# Editing an antibody Fv against a DUF2849 domain-containing protein

Target, a DUF2849 domain-containing protein from Alphaproteobacteria: MVVKVLTANRLIDGQAVWLGADGSWQETINGALVARHAEAVSALEDAGKVAAKANLVVDVNLIDVEERDEGLYPIRLRERIRLSGPTIITLGQSFLKQAS

Starting Fv, numbered sequentially along each chain: VH: QVQLQQSDAELVKPGASVKISCKASGYTFTGYLIHWVKQKPEQGLEWIGYIFPMNDITKYNEKFKGKATLTADKSSSTAYMQLNSLTSEDSAVYFCKMSELEYWGQGTTLTVSS VL: DIVMTQSQKFMSTSLGNRVSVTCKASQNVEIYVAWFQQKPGQSPKTLIYSADIRDSGVPDRFTGSGSGTDFTLTINNVQSEDLAEYFCQQGLVPPATFGGGTKLEIK

Predicted structure:
Amino acid sequence: MVVKVLTANRLIDGQAVWLGADGSWQETINGALVARHAEAVSALEDAGKVAAKANLVVDVNLIDVEERDEGLYPIRLRERIRLSGPTIITLGQSFLKQAS
Amino acid sequence: QVQLQQSDAELVKPGASVKISCKASGYTFTGYLIHWVKQKPEQGLEWIGYIFPMNDITKYNEKFKGKATLTADKSSSTAYMQLNSLTSEDSAVYFCKMSELEYWGQGTTLTVSS
Amino acid sequence: DIVMTQSQKFMSTSLGNRVSVTCKASQNVEIYVAWFQQKPGQSPKTLIYSADIRDSGVPDRFTGSGSGTDFTLTINNVQSEDLAEYFCQQGLVPPATFGGGTKLEIK
């Protein structure tokens, strides 16, 4: 089954994060709050806007994930890559992010 | 187990205010919308609004702006609806409902009588 | 506001029959229609959301269909416990609005 979660990049360090049910931004997707209904999806969007306006996160996106036994699985490859943090190519850029 | 427990029935006079509670248990309170729904005898259901306890963002049916105020207390996992300037038109059963997991409170009967 | 119309206020059927409850929206609500069952003296219970997805624990004899403006709740093999009122609701455009309800009687 395909459902929605909210992801962003944390403003202070650029880390990929996912919004949890307790309102915290999780560094792993498996703690992410899942939305199945239209109004819940809208509420996630609103929460992302609030966090962006408060300068907590940037690049807020709703993404499609499958609920699997082993956890949440993003449908798009780009989002699966974001689960594991920087790629080999990004390791140098990761250093630059920490320096900024 | 998920449960929404509403406060007891209220009998009040016109012009008063009332605050109906909806105590949630069995899930992470902040993660899910709490909707409020009005049901008058022999009439259908009316959506009043919702609150998202995570950030206290509310949405209201325009018909209930000024009548209803929705709040949430994260520390007690309780949502509240205050109804102001009560009239006989406000006599109804009021339900809270948590979306996503589709749990309903048992209802709170409000009777506004002189 | 989007008006949700359930043209049949009352329906009567016999055990084992199929019954269909219809709901029409005054404008396109895509798939964002839910169906609720309310038995006498009880809170409503969600049966269907997103037009055709059964909520957890709902028997498979309840099916939802439709998109856009025309929606149907179908109850196959009607059981005595299906004596209830059935409401549709759209959740796409605030304010969320309910149909007027359809009371199902079992002979």

All structures and effects described here were computed, and none was confirmed by experiment.

Step 1. VH M54V shortened a side chain resting on target L19, A21 and G23, while VH I57T replaced one grazing target D46 and V50. The pair was expected to reduce affinity sharply, and the starting design remained the baseline. No reliable pose emerged; valine may have lacked methionine's reach.

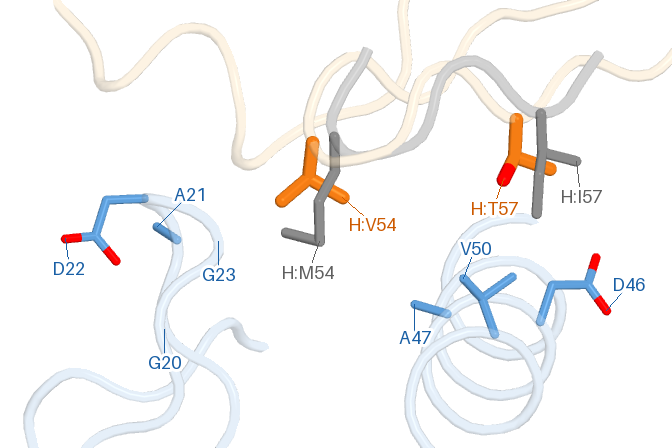
VH M54V and I57T near target A21, G23, D46 and V50, with old side chains gray, new ones orange and target residues blue. Here and below, any dashes link polar atoms that lie close in one sampled model; the text follows the consensus of the predictions, so the two can differ.

Step 2. VH G31D, L33Y and Y50F came with VL S50G. G31 had hydrogen-bonded backbone to backbone with target A21, and VH L33 had packed against target E39 and A43. VH Y50 had no stable contact, and VL S50 skimmed target R36. By the model, binding became far less likely, with no dependable pose. Larger side chains at VH 31 and 33 may have crowded the interface.

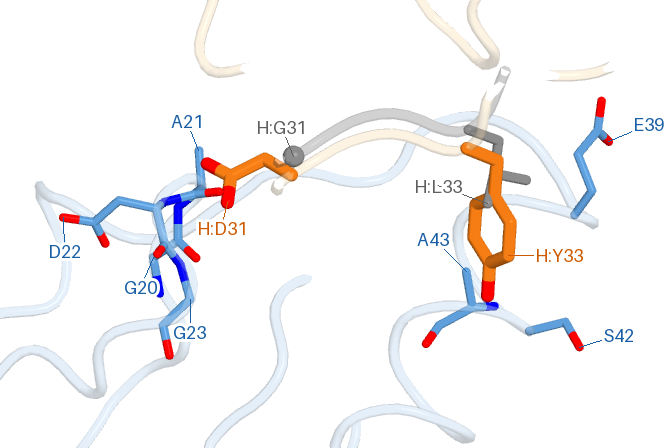
VH L33Y and G31D, overlaid on the baseline pose, near target A21, E39 and A43.

Step 3. VH E102V removed a side chain hydrogen-bonded to target H37, and VL Y32R replaced a ring lying against target A38. A large drop in affinity was expected. The placement was uncertain, but valine's inability to make that bond offered one explanation.

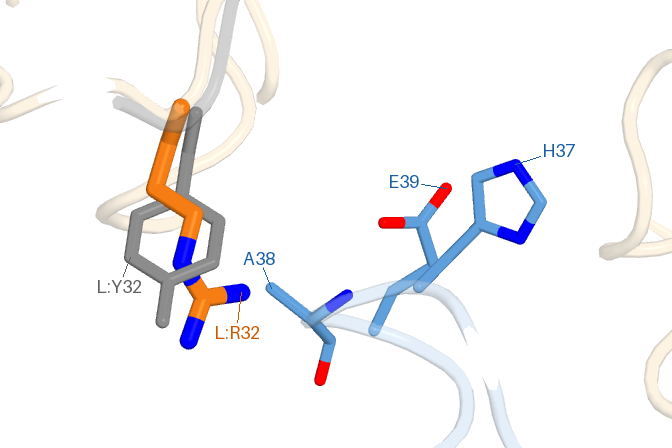
VL Y32R, overlaid on the baseline pose, near target H37, A38 and E39.

Step 4. VH N55Y enlarged a residue brushing target D46, A47 and V50, and VH S99T added a methyl group to one without lasting contact. This variant was expected to enhance affinity and became the baseline. Y55 packed against target A47 and V50, T99 met target H37, and VH E100 gained a salt bridge to target R36. Any of these could have helped.

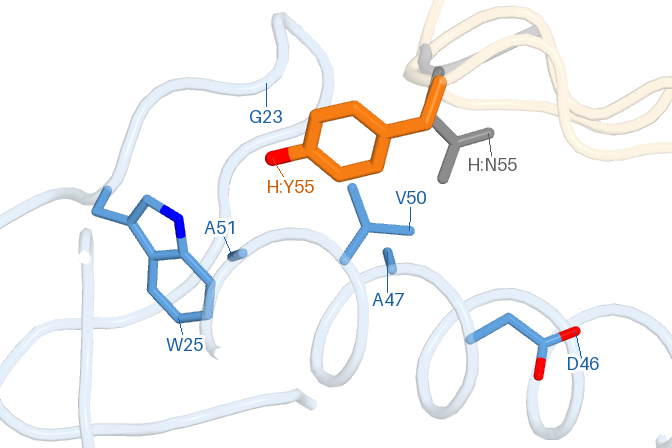
VH N55Y near target D46, A47 and V50.

Step 5. VH G31I and M54I put branched side chains at the backbone bond to target A21 and the contact with target L19, A21 and G23. The result was much less likely to bind, by the model, and could not be placed reliably. Branching near the backbone may have obstructed a close approach.

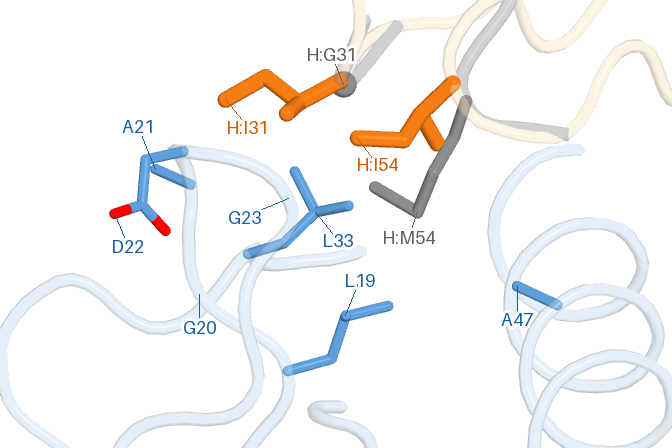
VH M54I and G31I near target L19, A21 and G23.

Step 6. VH M54F put a ring where methionine touched target L19, A21 and G23. VH K59H changed a residue with no persistent contact in this baseline. Affinity was expected to fall steeply. No trustworthy pose was found; perhaps the rigid ring fitted less well than a flexible chain.

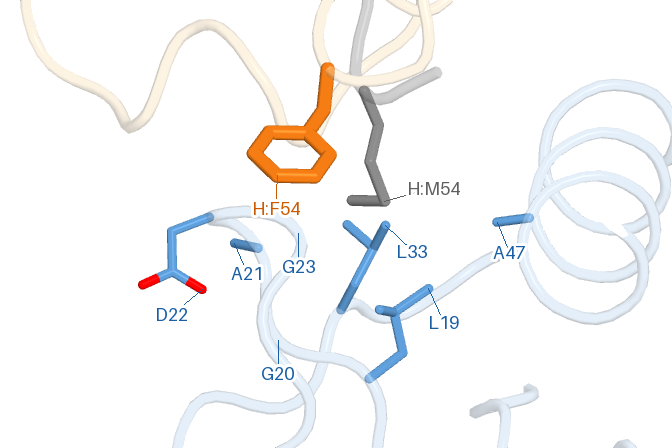
VH M54F near target L19, A21 and G23.

Step 7. VH F52E replaced a ring packed on target A43, and VL S50D altered a light contact with target R36. The model made binding far less likely and settled on no pose. Burying a charge against alanine's methyl group was a plausible cost.

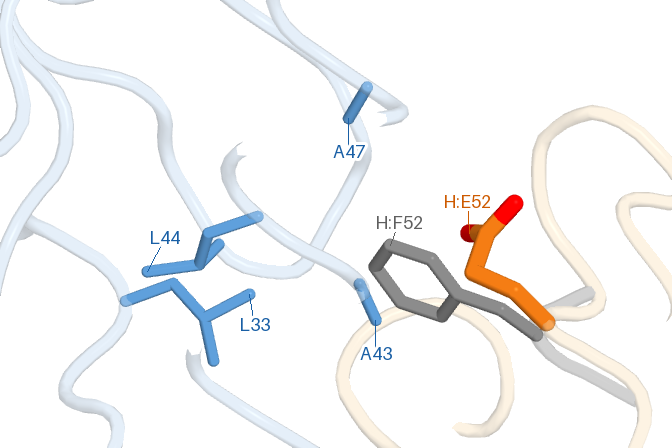
VH F52E, overlaid on the baseline pose, near target A43 and A47.

Step 8. VH F52N changed the same contact with target A43, alongside VH E100M. E100 had packed against target A35, R36, H37 and A40, hydrogen-bonding to the R36 and H37 backbone and the H37 side chain, and forming the R36 salt bridge. The edits were expected to reduce affinity greatly, and no firm pose remained. Methionine probably could not replace that polar network.

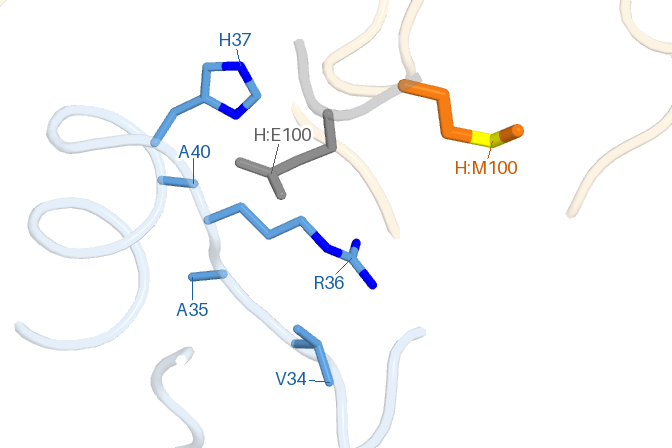
VH E100M, overlaid on the baseline pose, near target A35, R36, H37 and A40.

Step 9. VH Y32M, M54G and I57D came with VL S50N. The old residues had touched, respectively, target L33; L19, A21 and G23; D46; and, faintly, R36. Binding was much less likely, by the model, and the pose was unresolved. Glycine removed packing surface, and D57 may have repelled target D46.

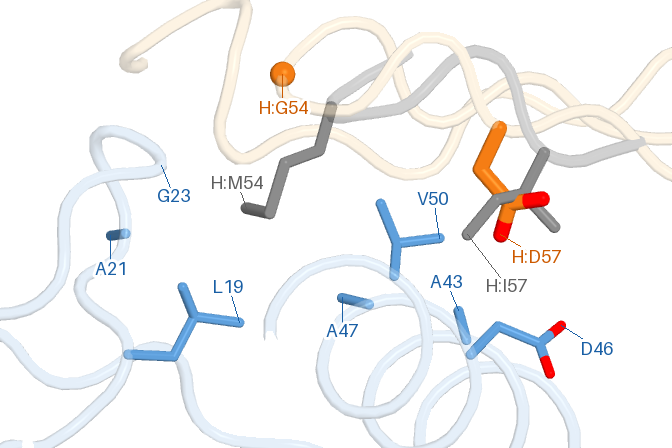
VH M54G and I57D near target L19, G23 and D46.

Step 10. VH Y32W enlarged the ring on target L33, and VH T99S trimmed the residue against target H37. A large loss of affinity was expected. W32 only grazed target V34, S99 made no lasting contact, and VH E100 lost its salt bridge and its bond to the H37 side chain. The two edits may have unsettled E100's grip on the loop.

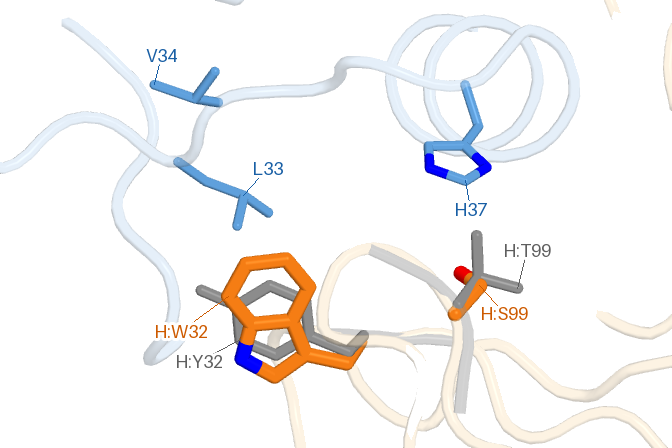
VH Y32W and T99S near target L33, V34 and H37.

Step 11. VH F52D and E100I altered the contacts with target A43 and the R36–H37 loop. They came with VH K59R, at a position lacking stable contact, and VL G91Q, where glycine skimmed target A38 and E39. By the model, this Fv was far less likely to bind and had no credible pose. As in step 8, losing the ring, the glutamate or both could explain it.

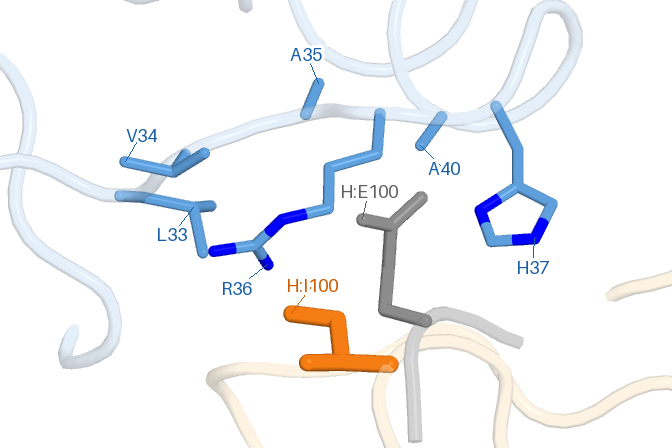
VH E100I, overlaid on the baseline pose, near target R36, H37 and A40.

Step 12. VH Y50I replaced a ring brushing target E39 and S42, and VH E100D shortened the acid holding target R36 and H37. Affinity was expected to drop sharply. The pose shifted: I50 met target A40 and D100 scarcely reached R36. Despite new packing elsewhere, VH T28, T30 and G31 lost their hold on target A21. This suggested that charge without glutamate's length was insufficient.

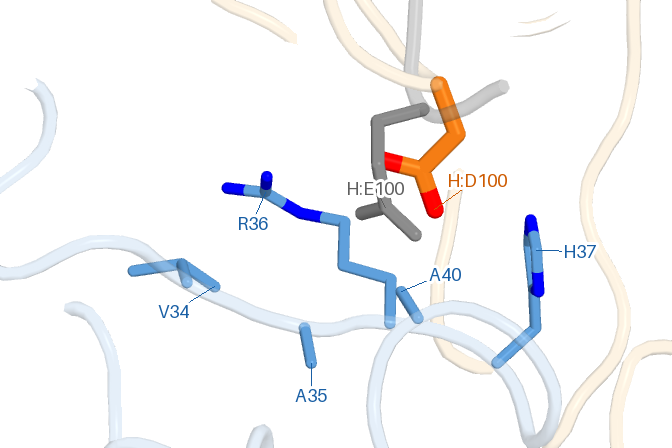
VH E100D near target R36, H37 and A40.

Step 13. VH Y50N and VL Y32N exchanged two rings for small amides. The first had grazed target E39 and S42, and the second had packed on target A38. The variant was more likely to bind, by the model, and became the baseline. N50 had no stable contact and N32 only brushed A38, but VH K59 gained a hydrogen bond to target S42. Less bulk may have let the target helix settle better.

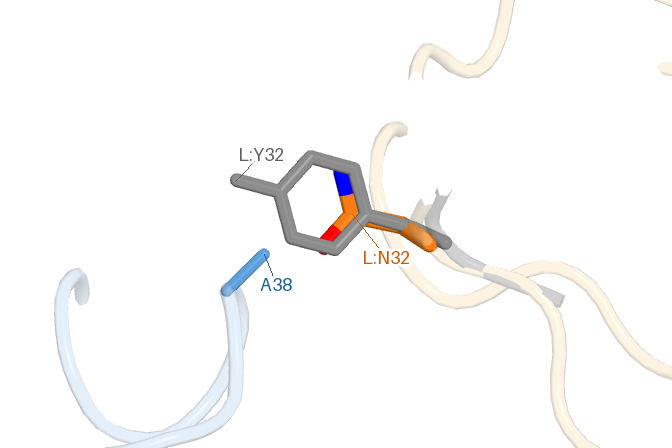
VL Y32N beside target A38.

Step 14. VH L33A shortened the side chain against target E39 and A43. VL N32D, G91L and L92I changed residues skimming target A38 and, for G91, E39. The set was expected to reduce affinity. VL D32 packed on A38, and VL L91 and VH T99 on E39, but VH A33 and VL I92 had no lasting contact. The gains possibly failed to offset leucine's lost packing on the helix.

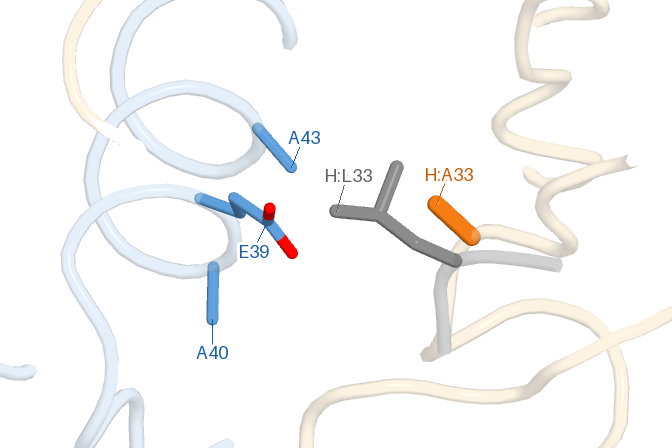
VH L33A near target E39, A40 and A43.

Step 15. VH Y55N reversed the earlier edit that had packed on target A47 and V50. VH D56G, VH L101P and VL I31D changed residues without stable contacts. Together they were expected to enhance affinity, and all four entered the baseline. Target H37 gained packing from VL N32, a hydrogen bond from VL S50 and a light touch from VL D31, but lost VH T99. N55 only grazed the helix, VH H35 left target E39, and VH M54 left target A21. G56 and P101 made no steady contact and may have acted through loop shape; the contacts alone did not explain the gain.

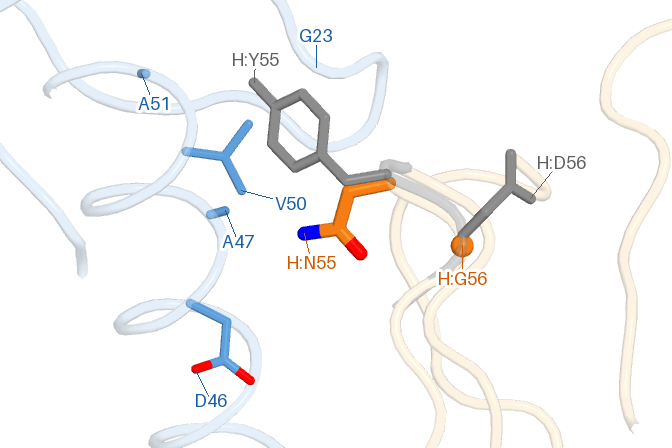
VH Y55N and D56G near target D46, A47 and V50.

Step 16. VH M54L changed the residue on target L19 and G23, and VH G56D one without stable contact. VL N32Y replaced the amide against target H37, and VL I53Y a residue skimming target M1 and R36. By the model, binding was less likely, so the baseline stood. Y32 packed on H37 and A38, Y53 reached M1, and H37 gained further contacts. However, L54 lost L19 and VL S50 lost its bond to H37, which may have outweighed the additions.

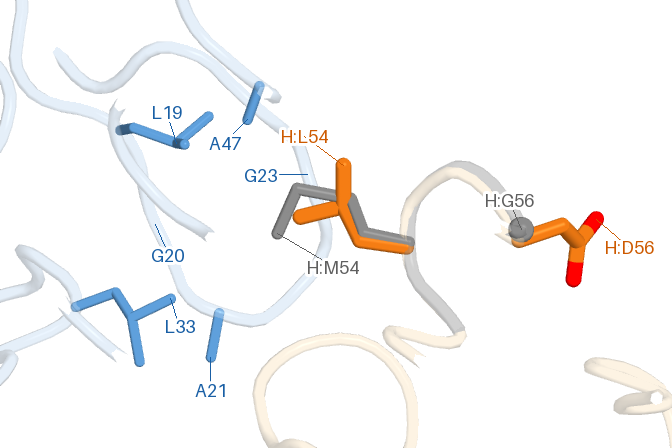
VH M54L and G56D near target L19, A21 and G23.

The best design came from step 15. It carried VH Y50N, D56G, S99T and L101P with VL I31D and Y32N, had a confidently modelled interface, and was expected to enhance affinity greatly over the start.

Final sequences: VH: QVQLQQSDAELVKPGASVKISCKASGYTFTGYLIHWVKQKPEQGLEWIGNIFPMNGITKYNEKFKGKATLTADKSSSTAYMQLNSLTSEDSAVYFCKMTEPEYWGQGTTLTVSS VL: DIVMTQSQKFMSTSLGNRVSVTCKASQNVEDNVAWFQQKPGQSPKTLIYSADIRDSGVPDRFTGSGSGTDFTLTINNVQSEDLAEYFCQQGLVPPATFGGGTKLEIK

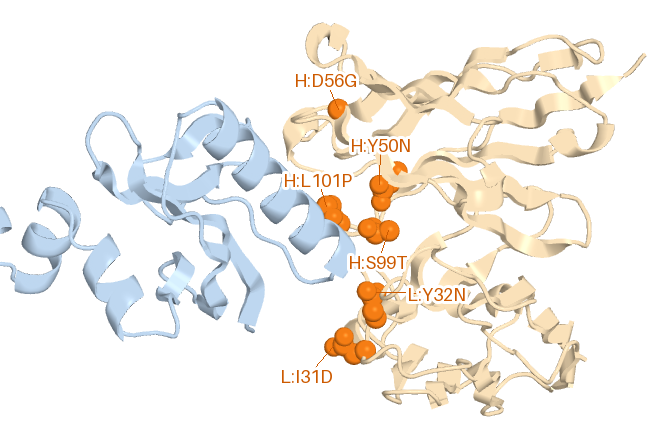
The final complex, with the target pale blue, the binder pale orange and side chains differing from the start as orange spheres.

Because edits always came in groups, the preferences at single positions remained inferences. Around target A21 and D22, the predictions favored VH T28 packing and hydrogen bonds to the target backbone from VH T30 and G31. They also favored flexible VH M54 against target L19 and G23, and VH Y32 on target L33. Along the target helix, they favored nonpolar VH L33 and F52 over A43, with VH I57 against D46 and VH K59 bonding to S42 and D46. At target R36 and H37, they favored a full-length glutamate at VH 100 to reach the backbone, and small polar VL N32 and S50 beside the histidine.

The predictions argued against side chains at VH 31, polar or acidic residues at VH 52, and replacing VH M54 or E100. Extra contacts did not guarantee better predicted binding: the best design had asparagines in place of tyrosines at VH 50 and VL 32.